# A nanobody against a DUF4783 domain-containing protein

The target is a DUF4783 domain-containing protein from unclassified Bacteroidota: MGFTQTQTIPPVIINALKVGNAAELAKNFNTEVELVILETEEVYSKAQSEIILKDFFAKNKPNDFKILHQGGKEDSKYGIGNLSTSNNVFRVYFLLKMKNEKLLIHQLRIEDNDE

The starting nanobody, numbered sequentially along its chain: EVQLVESGGGLVQPGGSLRLSCAASGRTSRTLAMAWFRQAPGQEREFVAGIDWFLGDILYADSVRGRFTNSRDNSKNTLYLQMNSLRAEDTAVYYCAATTTVVEDLAKILGYVNYWGQGTLVTVSS

Computed backbone of the complex, before any changes:
Amino acid sequence: MGFTQTQTIPPVIINALKVGNAAELAKNFNTEVELVILETEEVYSKAQSEIILKDFFAKNKPNDFKILHQGGKEDSKYGIGNLSTSNNVFRVYFLLKMKNEKLLIHQLRIEDNDE
Amino acid sequence: EVQLVESGGGLVQPGGSLRLSCAASGRTSRTLAMAWFRQAPGQEREFVAGIDWFLGDILYADSVRGRFTNSRDNSKNTLYLQMNSLRAEDTAVYYCAATTTVVEDLAKILGYVNYWGQGTLVTVSS
């Protein structure tokens, strides 16, 4: 029985969020990514998404990222977590989809956790 | 918190079309899924169409599939329901609903609804 396909959220994504490494995070982006940053929602290229996240992390320097919930199917995973930063704790949602045997980020949402 | 206001209801003849709008306001980035429900007199509220903005799932009730379409206005926080080929049995008050939780199965969205609109009446009659 060749049963080895319990896909998990790649640790590299979790660590990149935890330390605010936009370049490392972007290595896991799809060619186009839907970004919902606070109240701004748009589809960007991988390169544009990296720039936007680099700016976000520069203004909100992460010091921890803690997964609250994850789920999905073999070819589509999602995670929800709290990103602790210098200014605020943000709720982060990310959606991964399988492409060429690799889970890539198709959507990333960051919202204030202060309501 | 999120406020939902439906509009676009009215009287239409069988075979006609209407476009319903659900204008969302408040912290709308927190809504992860939205749906349309409808309720005819003496009936339970029934699911019509749902869309999950996060997971990307779309579901239509069998009775409306092929006739109704959800769409969104990116600049205005408005969910539309385009209703074509309307029938007498489509007569109902239509409600917009929104969730702030991930709903993996849109068929079960009713149990996760956080916000409801006030409803808009659609009457299909000759």

Every structure here is modelled, and every binding outcome is predicted from those models, not measured.

## CDR1 and CDR2 against the target's strands

Binder Trp53 and Phe54 both make backbone hydrogen bonds to target Gln107, and Phe54 nestles among target Tyr78, Tyr93, Phe94, Leu95, Gln107 and Arg109. True or false: valine in place of Trp53, with isoleucine in place of Phe54, would outperform the starting design?

False, the pair is predicted to underperform, and the nanobody has no reliable placement. The smaller side chains may cover too little surface, though neither edit can be blamed alone.

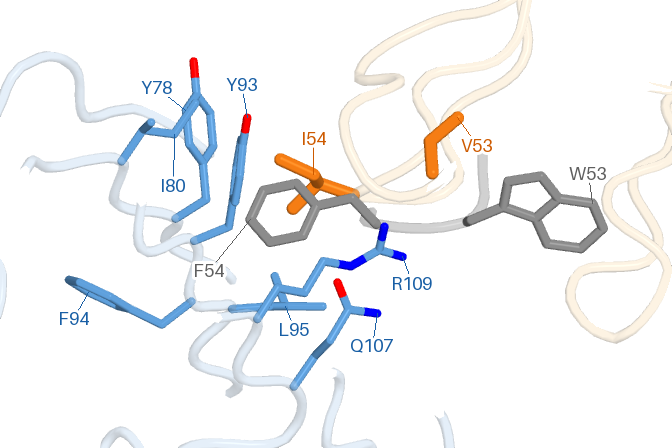
Valine at 53 and isoleucine at 54 near target Tyr78, Tyr93 and Gln107, with old side chains gray, new ones orange and target residues blue. Only one of the repeated predictions is pictured each time, with dashes for its possible hydrogen bonds; some don't hold up in repeat predictions, and the text doesn't count them.

Binder Thr31 only grazes target Arg109, while Trp53 holds target Gln107 through its backbone. Would isoleucine in place of Thr31, with arginine in place of Trp53, mature affinity?

Yes, predicted affinity rises sharply, and this becomes the working design. Arg53 keeps the backbone bond and forms a salt bridge with target Glu41, despite lying near the target's positive Arg109. Ile31 gains a backbone hydrogen bond to that arginine. Binder Ser29 also settles against target Glu39, and binder Val102 against target Ile80 and Tyr93. The charge pairing plausibly helps, but this round cannot separate the edits.

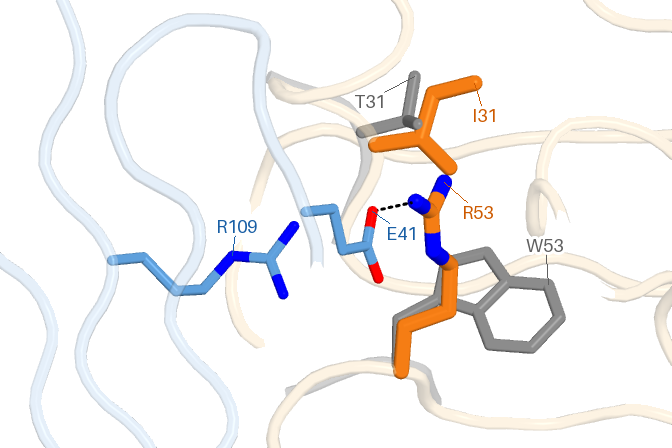
Arginine at 53 and isoleucine at 31, with target Glu41 and Arg109.

Does methionine in place of Phe54, the ring lying against target Tyr78, Tyr93 and Leu95, weaken the interaction?

Yes, predicted binding falls steeply, and no dependable pose emerges. Methionine is hydrophobic too, but a flexible chain probably cannot substitute for a flat ring here.

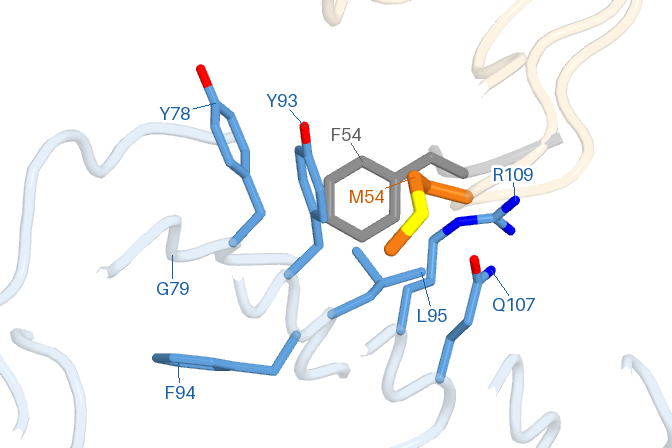
Methionine at 54, overlaid on the earlier pose, among target Tyr78, Tyr93 and Leu95.

Binder Phe54 and Glu104 both lean on target Tyr78, and Glu104 also hydrogen-bonds to it. Could tyrosine in place of Phe54, with aspartate in place of Glu104, boost binding?

No, binding is expected to be much weaker, and the placement is uncertain. The added hydroxyl may fit poorly, or the shorter acid may not reach its partner.

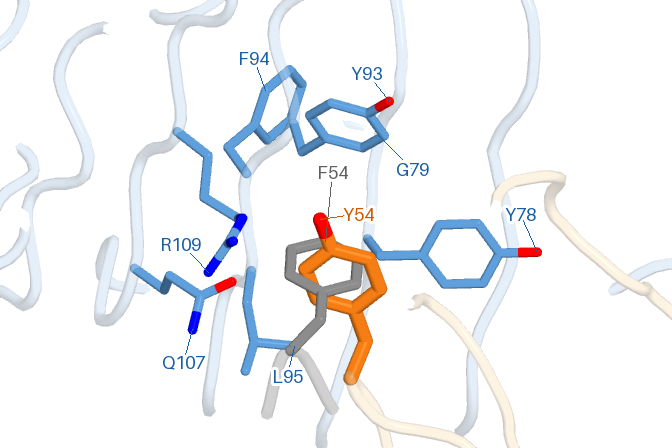
Tyrosine at 54, with target Tyr78, Tyr93 and Phe94.

Binder Arg30 rests on target Glu111, forms salt bridges with it and Asp114, and hydrogen-bonds to the target backbone at Asp112. True or false: phenylalanine in place of Arg30 would beat the working design?

False, it is predicted to do far worse, with no convincing pose. An uncharged ring presumably offers little to this acidic stretch.

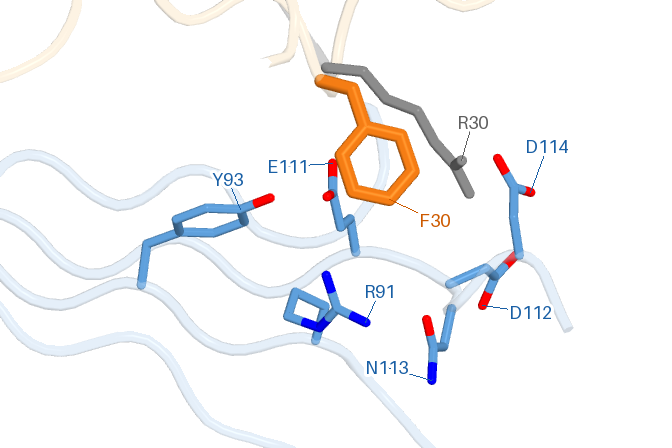
Phenylalanine at 30, overlaid on the earlier pose, near target Glu111, Asp112 and Asp114.

## Positive charges across the three loops

Binder Lys108, in CDR3, has no lasting contact with the target. Would threonine in place of Lys108 mature affinity?

No, it erodes predicted affinity. Threonine makes no steady contact either, so the contacts do not explain the loss.

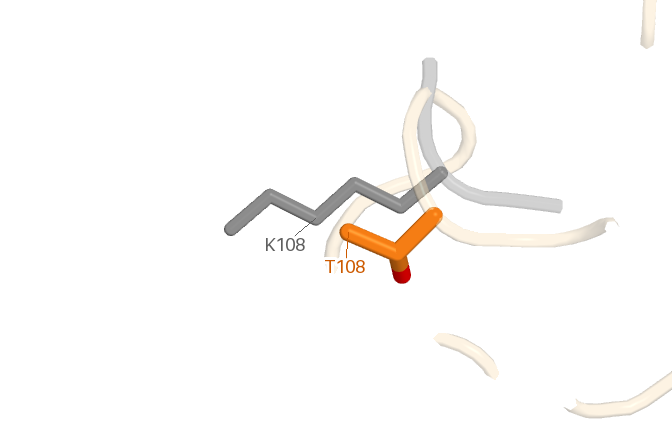
Threonine at 108, with no target residue close enough to draw.

Binder Arg53 pairs with target Glu41 and bonds through its backbone to target Gln107. Does tryptophan in place of Arg53, restoring the original residue, weaken the interaction?

Yes, the modelled interaction weakens. The backbone bond survives, but the salt bridge goes. Because binder Ile31 stays, this round isolates a benefit of arginine, most likely its pairing with the acid.

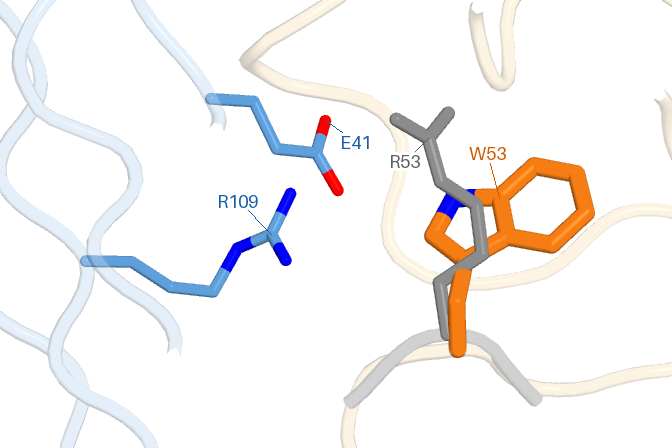
Tryptophan at 53, with target Glu41 and Arg109.

Could glutamine in place of Arg30, which engages target Glu111, Asp112 and Asp114, boost binding?

No, it is expected to reduce binding. Gln30 only brushes Glu111, suggesting that polarity without arginine's charge and reach is not enough.

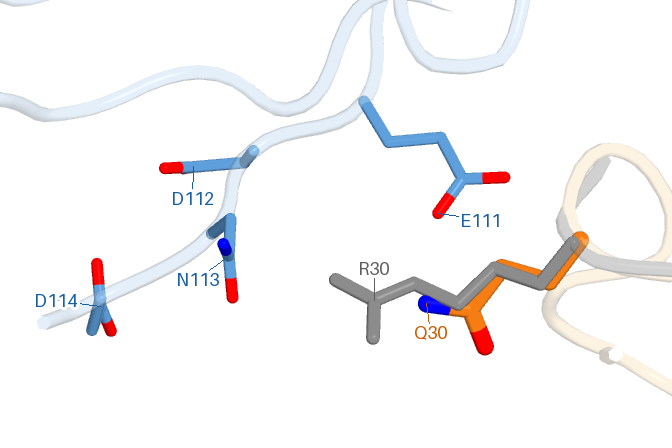
Glutamine at 30, with target Glu111, Asp112 and Asp114.

## Around the target's Tyr78 and Glu39

Binder Phe54 occupies the patch around target Tyr78, while binder Asp57 has no consistent partner. True or false: tyrosine in place of Phe54, with glycine in place of Asp57, would outperform the working design?

False, predicted binding is far poorer and the pose is unresolved. Both tyrosine variants fare badly, which casts suspicion on the hydroxyl, although each carries a second edit.

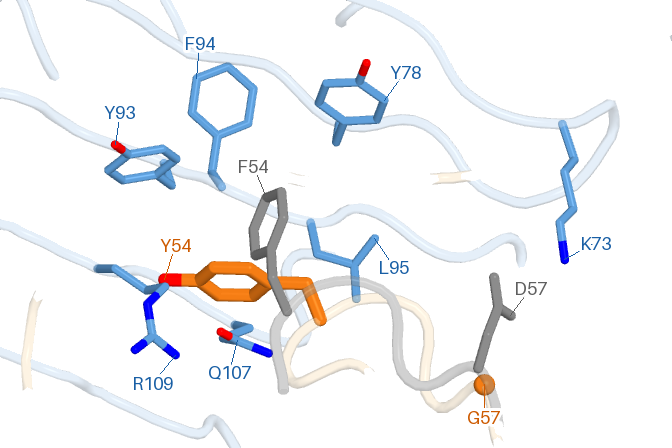
Tyrosine at 54 and glycine at 57, overlaid on the earlier pose, with target Lys73, Tyr78 and Tyr93.

Binder Ser29 hydrogen-bonds to target Glu39 and the Leu38 backbone, and binder Leu55 lies against target Tyr78. Would glycine in place of Ser29, with glutamate in place of Leu55, mature affinity?

No, computed affinity drops sharply, leaving no trustworthy placement. Glycine may loosen the loop, or glutamate may spoil a hydrophobic contact.

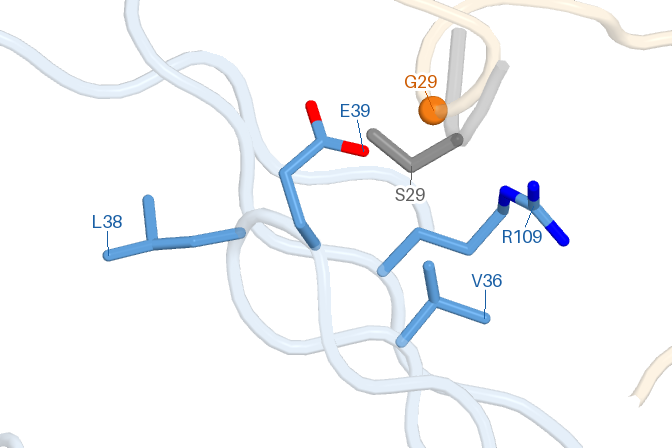
Glycine at 29, overlaid on the earlier pose, with target Leu38, Glu39 and Arg109.

Besides those hydrogen bonds, binder Ser29 presses against target Glu39 and bonds through its backbone to target Arg109. Does valine in place of Ser29 weaken the interaction?

No, the predicted interaction tightens, and valine joins the working design. The hydroxyl's bonds disappear, while the Glu39 packing and the backbone bond remain. A compact nonpolar group seems to be worth more here than hydrogen bonds that must compete with water.

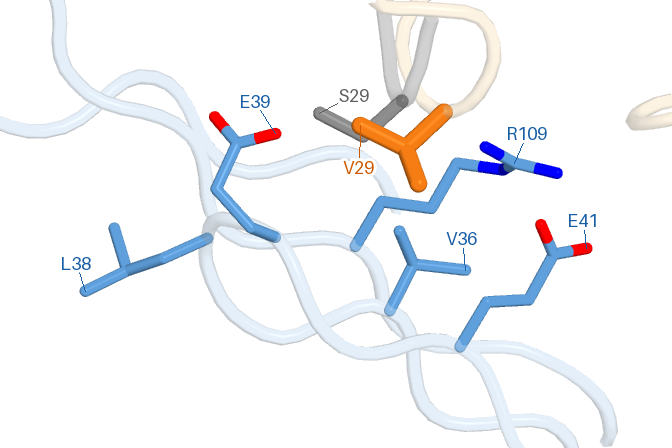
Valine at 29, with target Val36, Leu38, Glu39 and Arg109.

Binder Phe54 still touches target Tyr78, Tyr93, Phe94, Leu95 and Gln107. Could isoleucine in place of Phe54, this time alone, boost binding?

No, expected binding is much weaker, with no settled pose. As with methionine, hydrophobicity apparently cannot make up for the ring's shape.

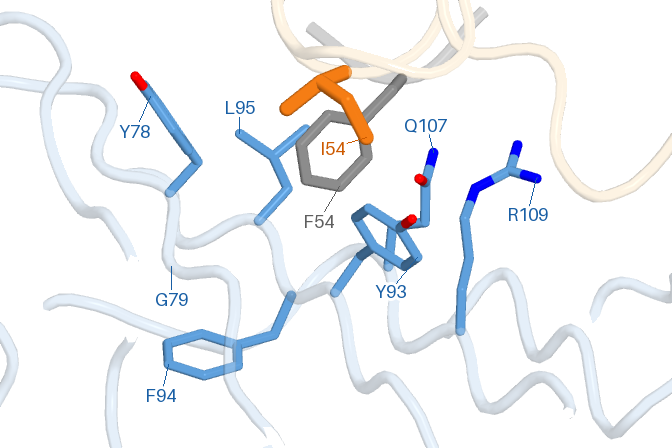
Isoleucine at 54, among target Tyr78, Tyr93, Phe94 and Leu95.

Binder Glu104 lies against target Tyr78 and hydrogen-bonds to it. True or false: isoleucine in place of Glu104 would bind better?

False, it is predicted to underperform. Isoleucine keeps the packing but loses the hydrogen bond. Binder Val29 and Arg53 also lose their backbone bonds, and binder Arg30 its salt bridge to target Glu111, so the glutamate may help seat the whole nanobody.

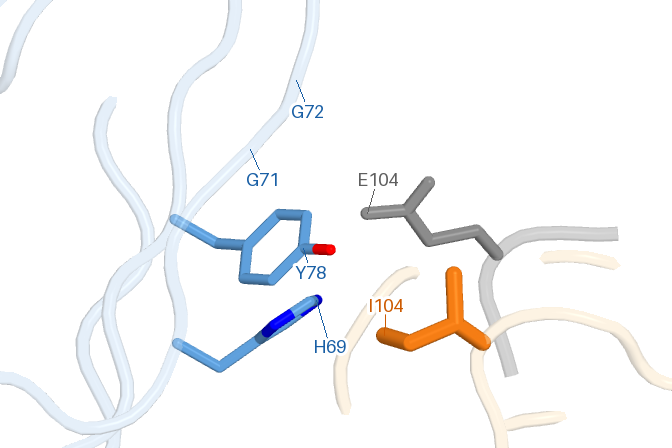
Isoleucine at 104, with target His69 and Tyr78.

## CDR1 and the edge of CDR2

Binder Arg30 pairs with target Glu111 and bonds to the Asp112 backbone, while binder Ile31 now only skims target Arg109. Would histidine in place of Arg30, with valine in place of Ile31, mature affinity?

No, predicted affinity erodes. His30 touches Glu111 but makes neither bond, Val31 still skims Arg109, and binder Phe54 loses its packing against target Gln107. The missing salt bridge is a plausible cause, though valine may contribute.

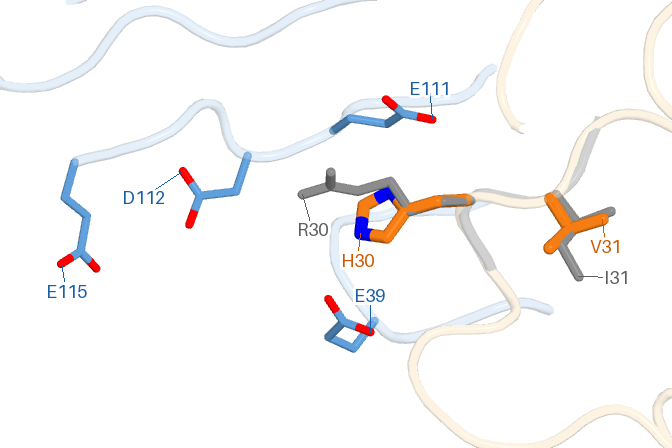
Histidine at 30 and valine at 31, with target Glu39, Glu111 and Asp112.

Binder Val29 sits against target Glu39, its backbone bonded to target Arg109. Does methionine in place of Val29 weaken the interaction?

Yes, modelled binding weakens. Both contacts persist, and binder Phe54 gains packing against Arg109, but binder Arg30 no longer rests on target Glu111. The longer side chain may nudge its neighbor out of position.

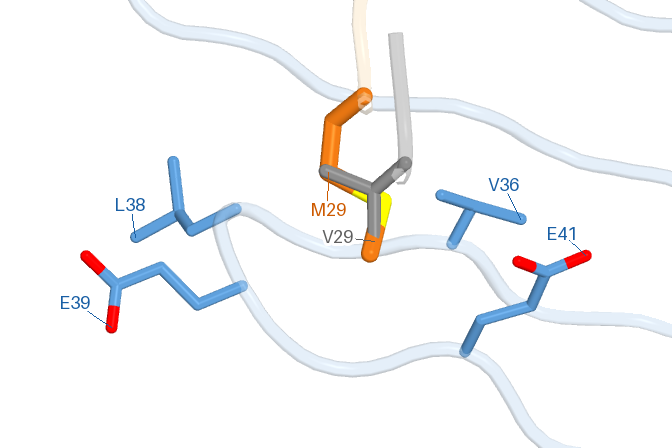
Methionine at 29, with target Val36, Leu38 and Glu39.

Binder Arg30 holds target Glu111 and Asp112, and binder Ile31 grazes target Arg109. Could asparagine in place of Arg30, with valine in place of Ile31, boost binding?

No, a large loss is predicted. Asn30 scarcely reaches Glu111, and Val31 has no stable contact. The histidine variant shares this valine and loses less, which suggests that short, neutral asparagine fits especially poorly.

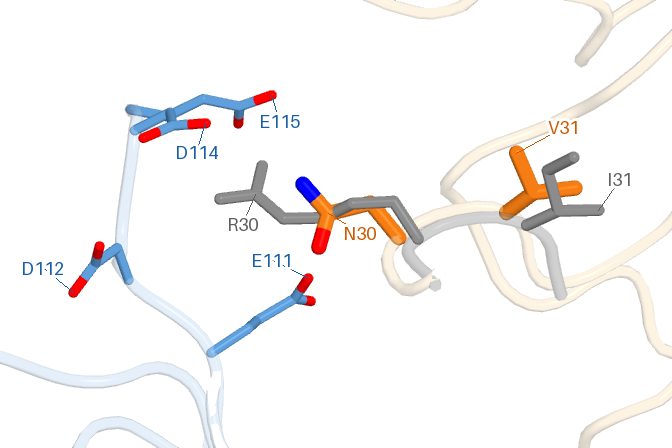
Asparagine at 30 and valine at 31, with target Glu111, Asp112 and Asp114.

Binder Asp52, next to Arg53, makes no persistent target contact. True or false: asparagine in place of Asp52 would outperform the working design?

True, it is predicted to bind better, and the edit is kept. Asn52 has no steady partner either, so the contacts offer no explanation. Removing a negative charge near an acid-rich surface is one possibility.

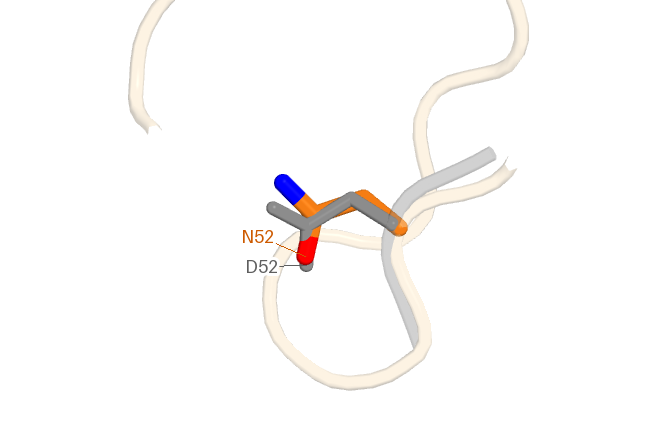
Asparagine at 52, with no target residue near enough to show.

Would tyrosine in place of Arg30, which now bridges to target Glu111 and Asp114 and bonds to the Asp112 backbone, mature affinity?

No, computed affinity falls heavily. The nanobody shifts, and Tyr30 lies against target His69. Binder Arg27 loses a salt bridge to target Glu39, and binder Val102 leaves target Ile80. Arginine probably anchors the loop to the acidic stretch.

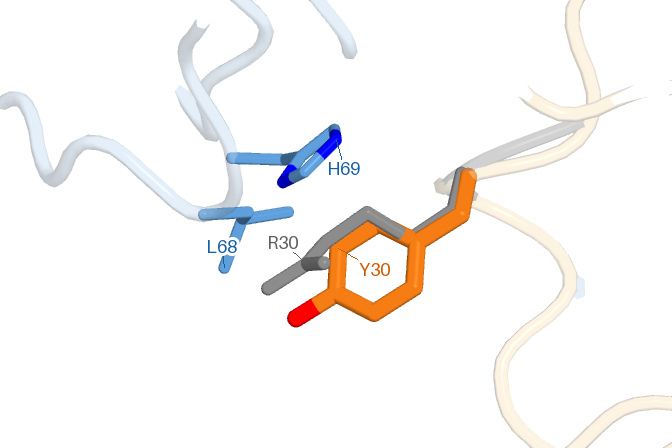
Tyrosine at 30 near target Leu68 and His69, with the old binder overlaid on the new pose.

## The whole interface

The best design carries Val29, Ile31, Asn52 and Arg53, and is predicted to bind far better than the start, with a confidently modelled interface: EVQLVESGGGLVQPGGSLRLSCAASGRTVRILAMAWFRQAPGQEREFVAGINRFLGDILYADSVRGRFTNSRDNSKNTLYLQMNSLRAEDTAVYYCAATTTVVEDLAKILGYVNYWGQGTLVTVSS

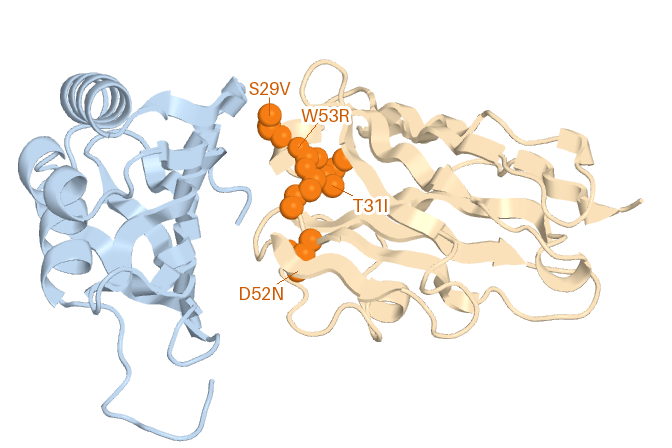
The final complex, with the target pale blue, the binder pale orange and side chains that differ from the start as orange spheres.

The predictions favor phenylalanine at binder position 54, against target Tyr78, Tyr93, Phe94 and Leu95. Binder Leu32, Leu55 and Val102 add nonpolar packing around it, and Glu104 supplies a hydrogen bond to target Tyr78.

They also favor arginines facing the target's acids: binder position 30 for Glu111 and Asp114, and position 53 for Glu41. Binder Arg27, never edited, pairs with target Glu39. Compact valine does better at 29 than serine or methionine. Asparagine at 52 and lysine at 108 are preferred for reasons the contacts do not show, while the contribution of Ile31 alone remains unsettled.

The edits to avoid, on these predictions, are aliphatic chains and probably tyrosine at 54, neutral or aromatic residues at 30, and any that give up the salt bridge at 53 or the hydrogen bond at 104.